Biochemist: The starting design is an 85-residue minibinder: SKKKKIRELREQAEEIRRELAKIKDNSPQVKRLTKALEIFERMITIVDAQDDDDDDEEDIEAALEYLEINAEPLEIQVKIIRKAA

Its target is a YwqH-like family protein from the Bacillus amyloliquefaciens group: MKQVRHEITNLKHEFADINHLISQPHLSPHTWKGSHAKAFEECCEDMAHAWADIKKDQVNGIIERINEKISILEGDVHTLQHRIRSIENEIRKQKEKR

Predicted structure:
Amino acid sequence: MKQVRHEITNLKHEFADINHLISQPHLSPHTWKGSHAKAFEECCEDMAHAWADIKKDQVNGIIERINEKISILEGDVHTLQHRIRSIENEIRKQKEKR
Amino acid sequence: SKKKKIRELREQAEEIRRELAKIKDNSPQVKRLTKALEIFERMITIVDAQDDDDDDEEDIEAALEYLEINAEPLEIQVKIIRKAA
């Protein structure tokens, strides 16, 4: 349980780091005149689109990793439940011989 | 100065590109980050091409600051992808 909580916390940190760095809006230098300013502003828009795509992939990857860890935990719970039932059945059998 | 900051930004971009080249996987994540780096490098070239006699010193400084701020996310993304590889 502590390992899984630690991994989820790490994923939250990775997401927060990415979101903090890529979500802060700095205005492009709109006061520039001429073709250099327009070219730079167009690149700012292209950069925003590239980061949106990267963020989407990162969020999907984090979700996939969370689902993978949940699946492992569900398997572990089922294994432990089976072991508990086996032990309970053995205890019951011992009591019945008495 | 502008020339010093441009040189520093280009060195950062080169380091990021070298780190990306170490990732042998041609995954979608590597491709998207390579595209973001291309845009970043193009923006450096645009700012470098701006003549000092245009009296746009404050705007150039703002553009350089934008680039400096965006270099860190690129570095972080490369580390994330290498960690996953």

How does the binder sit?

Structural biologist: Every structure and binding outcome here is computed, not measured. The binder lays its second and third helices against a mostly helical target. Binder M43, I46, V47, A63, Y66 and L67 surround target F40, while binder D59 meets target W32 in a loop. Further along, binder P73, L74 and Q77 rest on target W51, and binder R32 forms salt bridges with target D53 and D57.

Biochemist: Is binding preserved in A49G/Q77K/A84V?

Structural biologist: No, predicted binding is reduced. On helix 3, lysine 77 keeps the hydrogen bond to target Q58 but loses target I54, and its charge may suit this greasy patch poorly. Binder positions 49 and 84 also lose faint contacts, so the blame may be shared. The starting design remains the current lead.

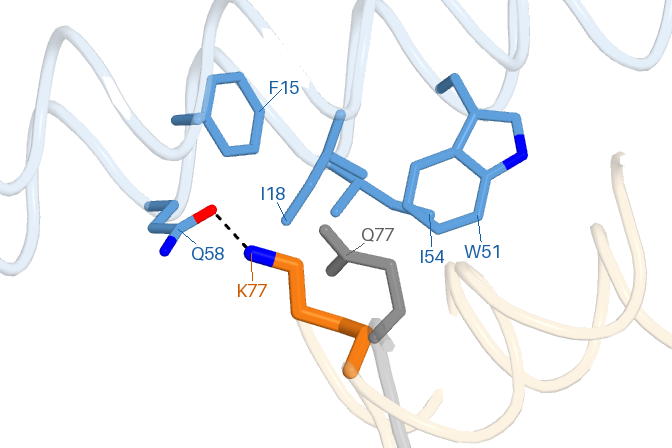
Q77K, with the old side chain gray, the new one orange, and target residues including W51, I54 and Q58 blue. Each close-up shows one of several predicted models, with close polar atoms joined by dashes; only those that persist from model to model count as bonds in the text.

Biochemist: Should I expect M43Q/E72Q/P73L to leave binding intact, or alter it?

Structural biologist: Expect it to improve. On helix 3, proline 73 touched target L21 and W51, whereas leucine spans target F15, I18, N19 and W51, and glutamine 72 joins it at I18. Leucine plausibly fills this hydrophobic surface better and suits a helix better. On helix 2, glutamine 43 keeps target F40 and C43 but loses C44. All three changes carry forward.

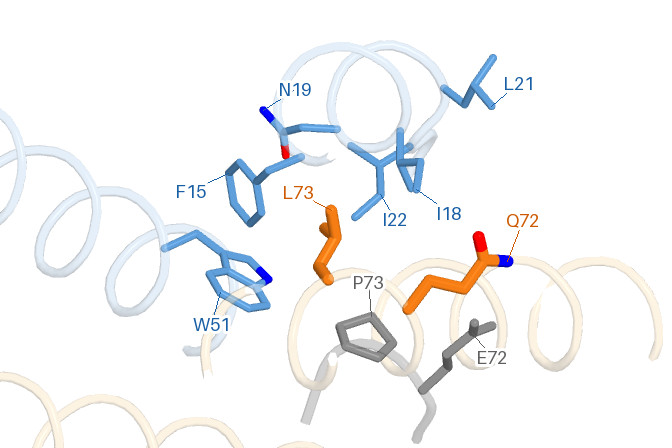
P73L and E72Q beside target F15, I18, N19, L21 and W51.

Biochemist: How does R32M/A49G/L74E compare with the current lead?

Structural biologist: It is predicted to underperform badly. The model cannot place this binder reliably, so I can only reason from the old contacts. R32M removes the charge that paired with target D53 and D57, while L74E puts a carboxylate where leucine covered target W51, which is probably costly.

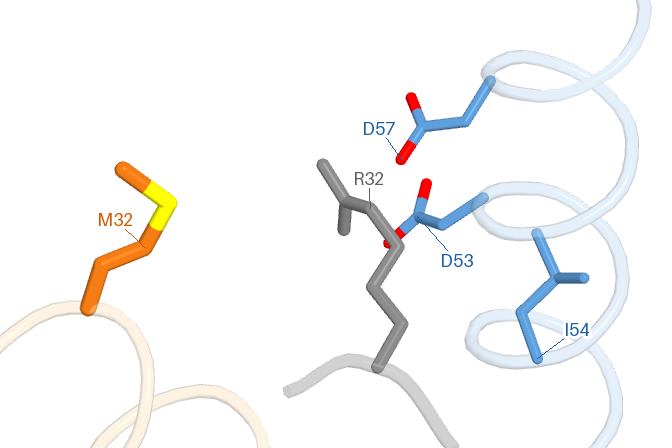
R32M, laid onto the earlier design's pose, near target D53, I54 and D57.

Biochemist: Characterise the outcome of I23L/R32L/D59H.

Structural biologist: Improved predicted binding, making this the current lead. Leucine 32 on helix 2 still lies against target D53, I54 and D57, so the salt bridges look dispensable, which casts more suspicion on L74E earlier. Binder Q29 now hydrogen-bonds to target D57. Histidine 59 keeps target W32 but gives up bonds to target S28 and T31, and loop residue 23 stays off the interface. No single change can take the credit.

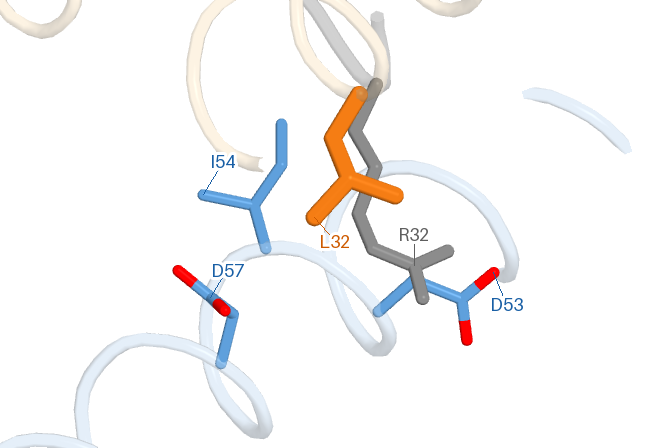
R32L alongside target D53, I54 and D57.

Biochemist: Would Q72Y/L73I/Q77T be a gain or a loss?

Structural biologist: A large predicted loss, with a shifted pose. Together these helix 3 positions let go of target F15, I18 and N19 and the hydrogen bond to target Q58, settling on target L21 and W51. Isoleucine and threonine branch close to the backbone and may lack the reach of leucine and glutamine.

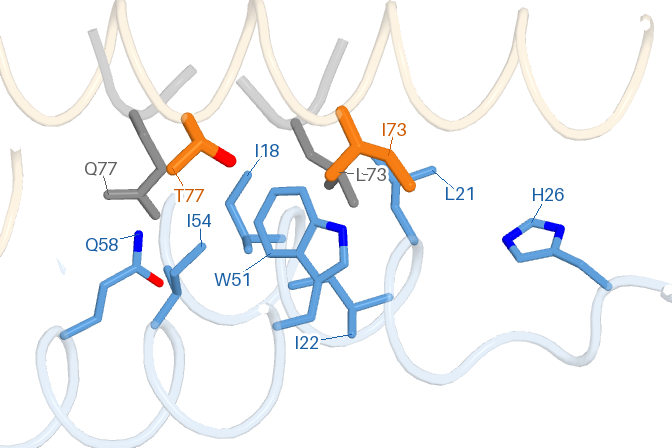
L73I and Q77T with target I18, L21, W51 and Q58.

Biochemist: Does E11R/Q29S/H59D preserve binding?

Structural biologist: Yes, essentially, in the prediction. Serine 29 bonds to target D57 as glutamine did, and aspartate 59 stays on target W32 while adding hydrogen bonds to that loop. Binder position 11, on helix 1, makes no lasting contact either way. With no advantage, the changes are not kept.

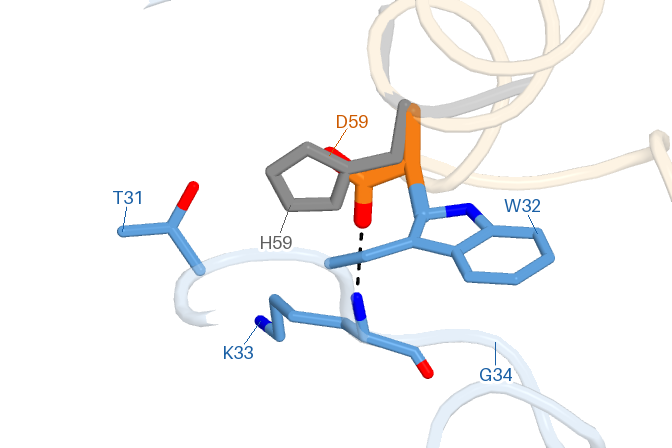
H59D beside target T31, W32, K33 and G34.

Biochemist: Will K35R/H59D/I69A alter binding or leave it intact?

Structural biologist: It is expected to stay intact, so the current lead stands. Arginine 35 only grazes the target, and aspartate 59 again holds target W32 and the K33 backbone. Alanine 69 gives up most of isoleucine's packing against target L21 and I22, suggesting that this contact is secondary or offset by the other changes.

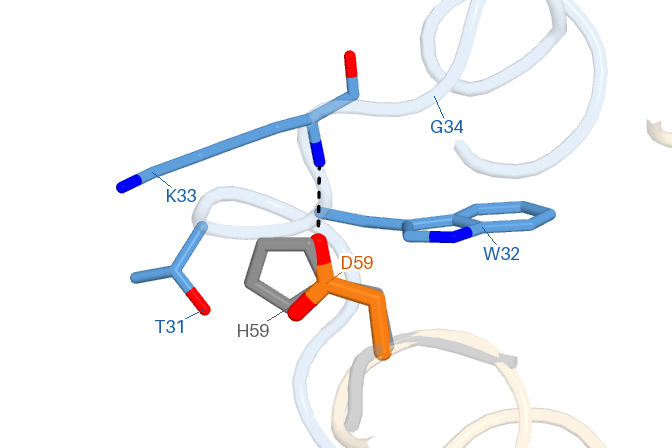
H59D and the target stretch from T31 to G34.

Biochemist: Evaluate L32R/Q43M/E75A against the current lead.

Structural biologist: It probably matches it in predicted binding, and is set aside. Arginine 32 regains its salt bridges as binder Q29 loses its bond to target D57. Methionine 43 adds target C44 and M47, and binder position 75 stays uninvolved. Neither binder L32 nor Q43 seems essential to the earlier gains, though opposing effects could cancel.

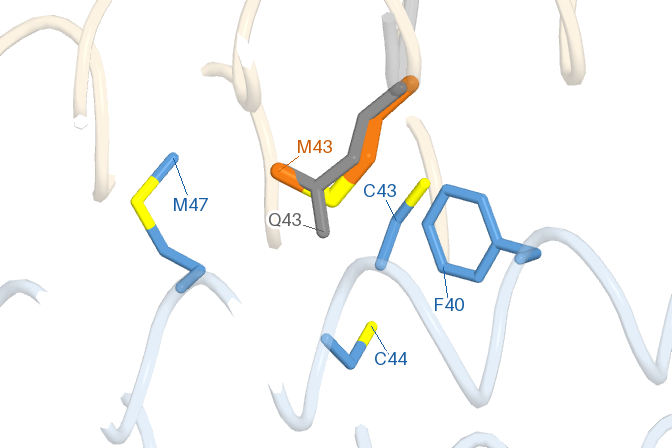
Q43M among target F40, C43, C44 and M47.

Biochemist: What is the outcome of R42Q/I46V/D56F?

Structural biologist: Unchanged computed binding, so nothing carries forward. On helix 2, the smaller valine 46 loses target H36 and C43 but keeps A39 and F40, which may be the nonpolar contact that matters. Binder positions 42 and 56 had only glancing contacts to lose.

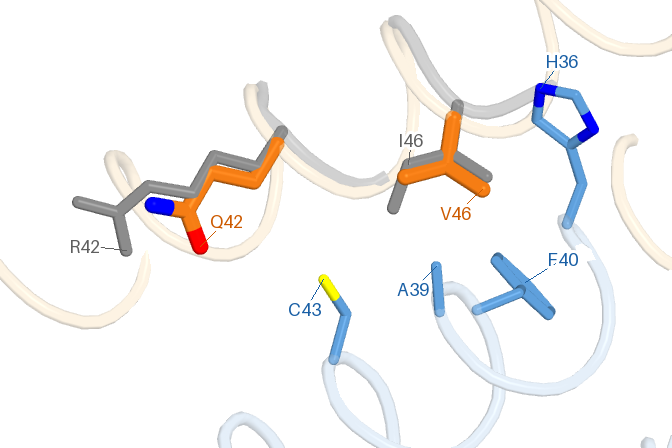
I46V and R42Q facing target H36, A39, F40 and C43.

Biochemist: Is I46R/E65R/I76A a gain or a loss?

Structural biologist: A predicted loss, and the binder moves. Alanine 76 no longer covers target L11, E14 and F15, and arginine 65 drops glutamate's hydrogen bond to target H26 and its contact with L27. Arginine 46 brings a charge against nonpolar target A39 and F40. Any of these could contribute.

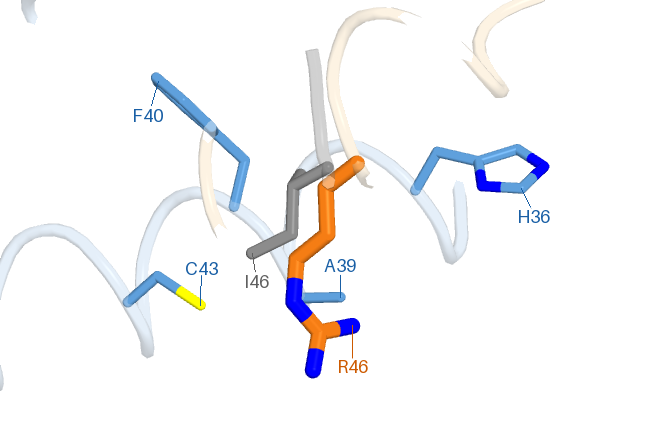
I46R next to target H36, A39, F40 and C43.

Biochemist: Is binding maintained with L33Y/H59L/N70Y?

Structural biologist: No, it is predicted to fall sharply. Asparagine 70 on helix 3 hydrogen-bonded to target W51, whereas tyrosine presses against target I22, M47 and W51 without that bond. Binder position 33 switches from target W51 to I54, while leucine 59 retains target W32. The added rings may crowd the area around target W51.

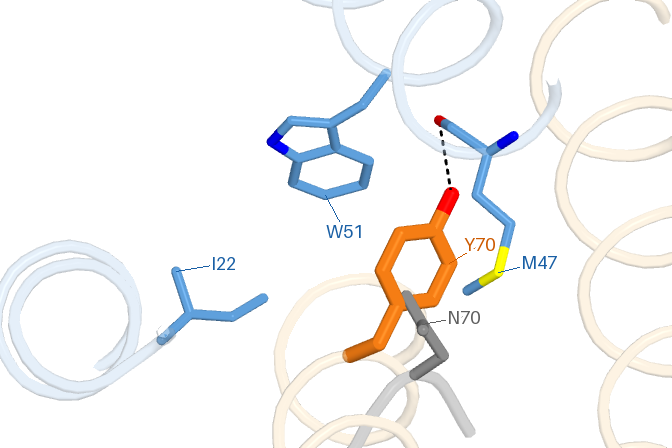
N70Y with target I22, M47 and W51.

Biochemist: Should Q43Y/Q72S/Q77F shift binding or leave it alone?

Structural biologist: Expect a shift, much for the worse. Phenylalanine 77 cannot make glutamine's hydrogen bond to target Q58, and it leaves target F15 and W51 for I54. That is a plausible cause, though tyrosine 43 also adds bulk at target F40, which binder A63 no longer reaches. Serine 72 still meets target I18.

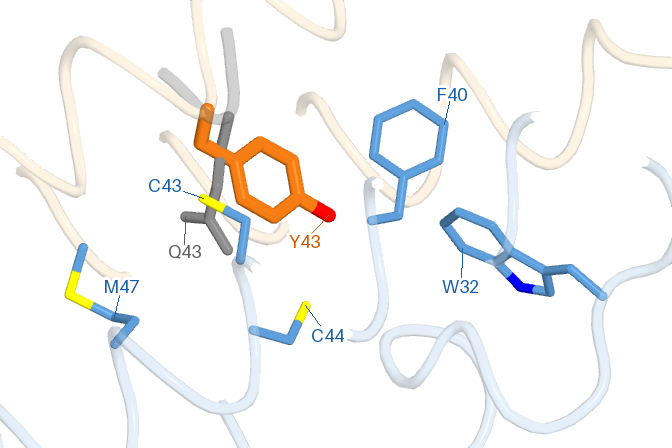
Q43Y near target W32, F40, C43 and C44.

Biochemist: How does N70Q/I76V/K83R measure up to the current lead?

Structural biologist: The prediction puts them about level, so the current lead stays. These conservative changes keep the main interactions: glutamine 70 bonds to target W51, valine 76 covers target L11, E14 and F15, and arginine 83 retains the salt bridge to target E7.

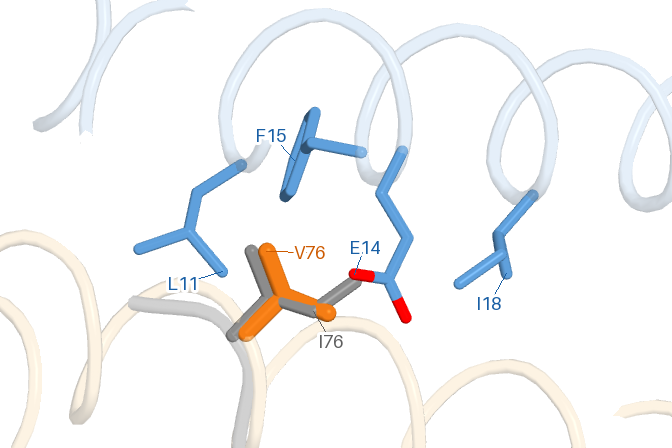
I76V against target L11, E14, F15 and I18.

Biochemist: How would you characterise H59D/A63I/K79R?

Structural biologist: Impaired binding, as modelled. Alanine 63 on helix 3 sat against target W32 and F40. Isoleucine also reaches target L27, which binder E65 loses, so its branched shape may disturb the local fit. Aspartate 59 trades target W32 for a bond to T31, although it was tolerated in other designs. Arginine 79 keeps target L11.

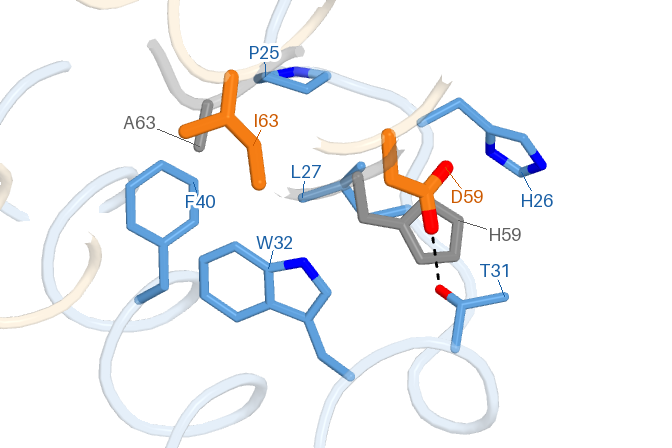
A63I and H59D with target L27, T31, W32 and F40.

Biochemist: Would A62H/L67M/Q77R help or hurt?

Structural biologist: Neither, by prediction, and it is not adopted. Arginine 77 loses the bond to target Q58 and only brushes that region. Meanwhile histidine 62 bonds to the backbone of target H26, and methionine 67 sits more fully on target F40 than leucine did, perhaps compensating.

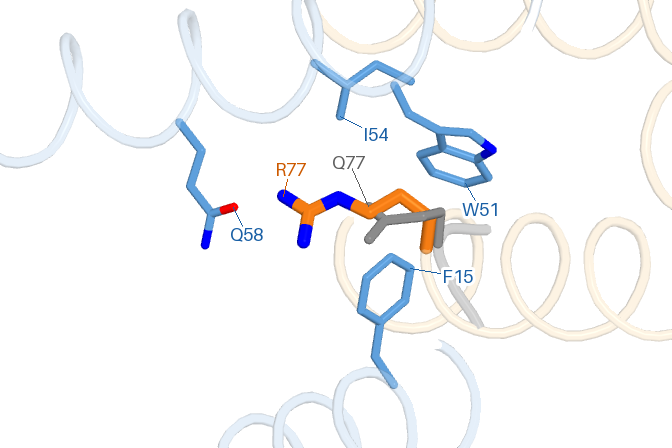
Q77R beside target F15, W51, I54 and Q58.

Biochemist: Is binding preserved in L33M/D56P/I76Y?

Structural biologist: No, modelled binding is weaker. Tyrosine 76 leaves target L11, E14 and F15 to bond with target D17, suggesting it is too large for the spot that isoleucine and valine fit. Methionine 33 swaps target W51 for I54, and proline 56 loses a faint loop contact with target K33.

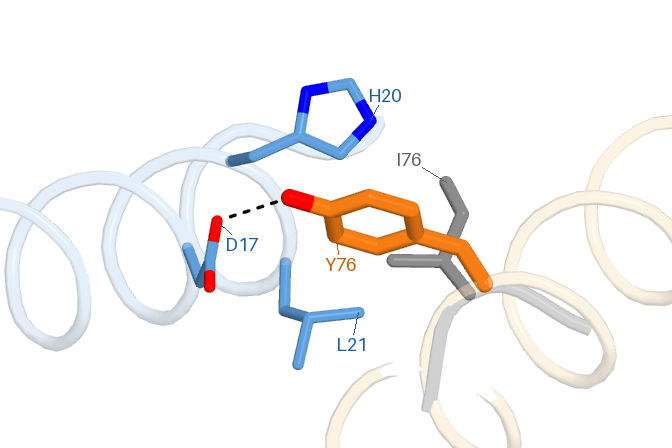
I76Y near target D17, H20 and L21, with the old binder laid onto the new pose.

Biochemist: Do you expect A63D/I69E/Q77Y to leave binding intact, or alter it?

Structural biologist: I expect it to be far worse, and the modelled pose shifts. Aspartate 63 loses target W32, and glutamate 69 loses target L21 and I22. Since alanine was tolerated at 69, placing acids by hydrophobic surfaces may matter more than the lost packing. Tyrosine 77 also abandons target F15, W51 and Q58 for I54 and V59.

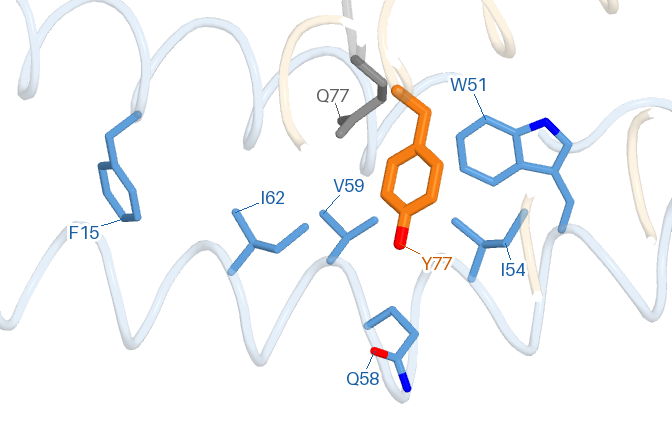
Q77Y with target F15, W51, I54, Q58 and V59.

Biochemist: Evaluate I46M/H59W/A63K against the current lead.

Structural biologist: It is predicted to outperform it, and all three changes are kept. Where histidine met only target W32, the broader tryptophan 59 covers W32 and K33 and bonds to the K33 backbone. Lysine 63 keeps target W32 and F40, plausibly through its flexible hydrocarbon stem, and methionine 46 keeps target A39, F40 and C43. Binder D55 also gains target G34 and S35, so a fuller hold on that loop may explain the joint gain.

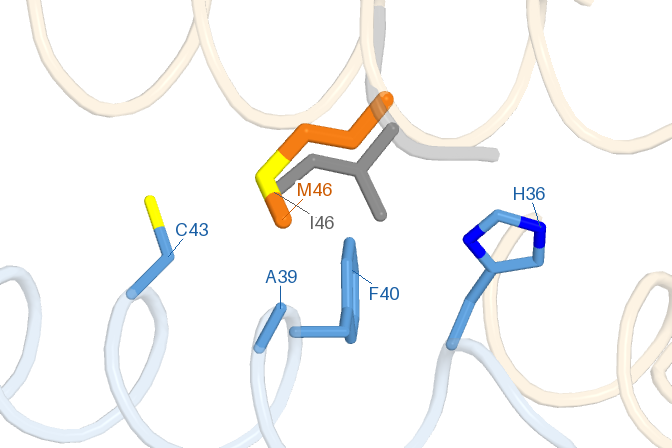
I46M beside target H36, A39, F40 and C43.

Biochemist: Which design comes out best overall?

Structural biologist: That last one, predicted to bind far better than the start, with a confidently modelled interface: SKKKKIRELREQAEEIRRELAKLKDNSPQVKLLTKALEIFERQITMVDAQDDDDDDEEWIEAKLEYLEINAQLLEIQVKIIRKAA

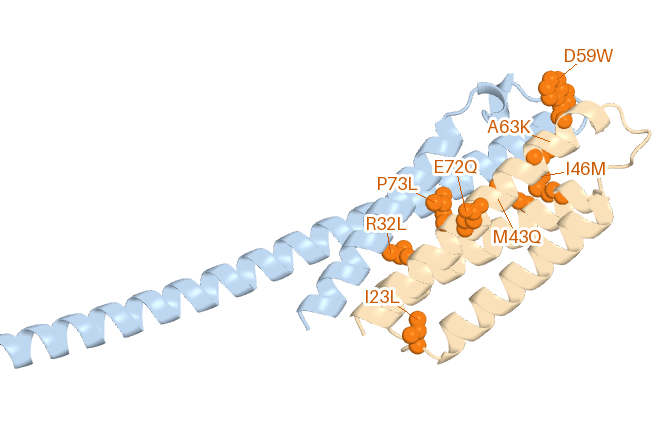
The final complex, with the target pale blue, the binder pale orange, and side chains that differ from the start as orange spheres.

Biochemist: So what does this target want from a binder?

Structural biologist: The changes came in groups, so individual preferences are inferences. The predictions favor nonpolar coverage along helix 3: leucine at 73 for target F15, I18 and W51, leucine at 74 for target W51, and isoleucine or valine at 76 for target L11 and F15. They also favor amides among these, with asparagine or glutamine at 70 bonding to target W51 and glutamine at 77 to target Q58.

Around target W32 and F40, the best predicted combination is binder M46, W59 and K63. Binder position 32 accepts leucine or arginine, and 43 glutamine or methionine. The predictions disfavor designs with aromatic rings at binder positions 70, 76 or 77, acids at 63, 69 or 74, isoleucine at 63 or 73, arginine at 46, or alanine at 76.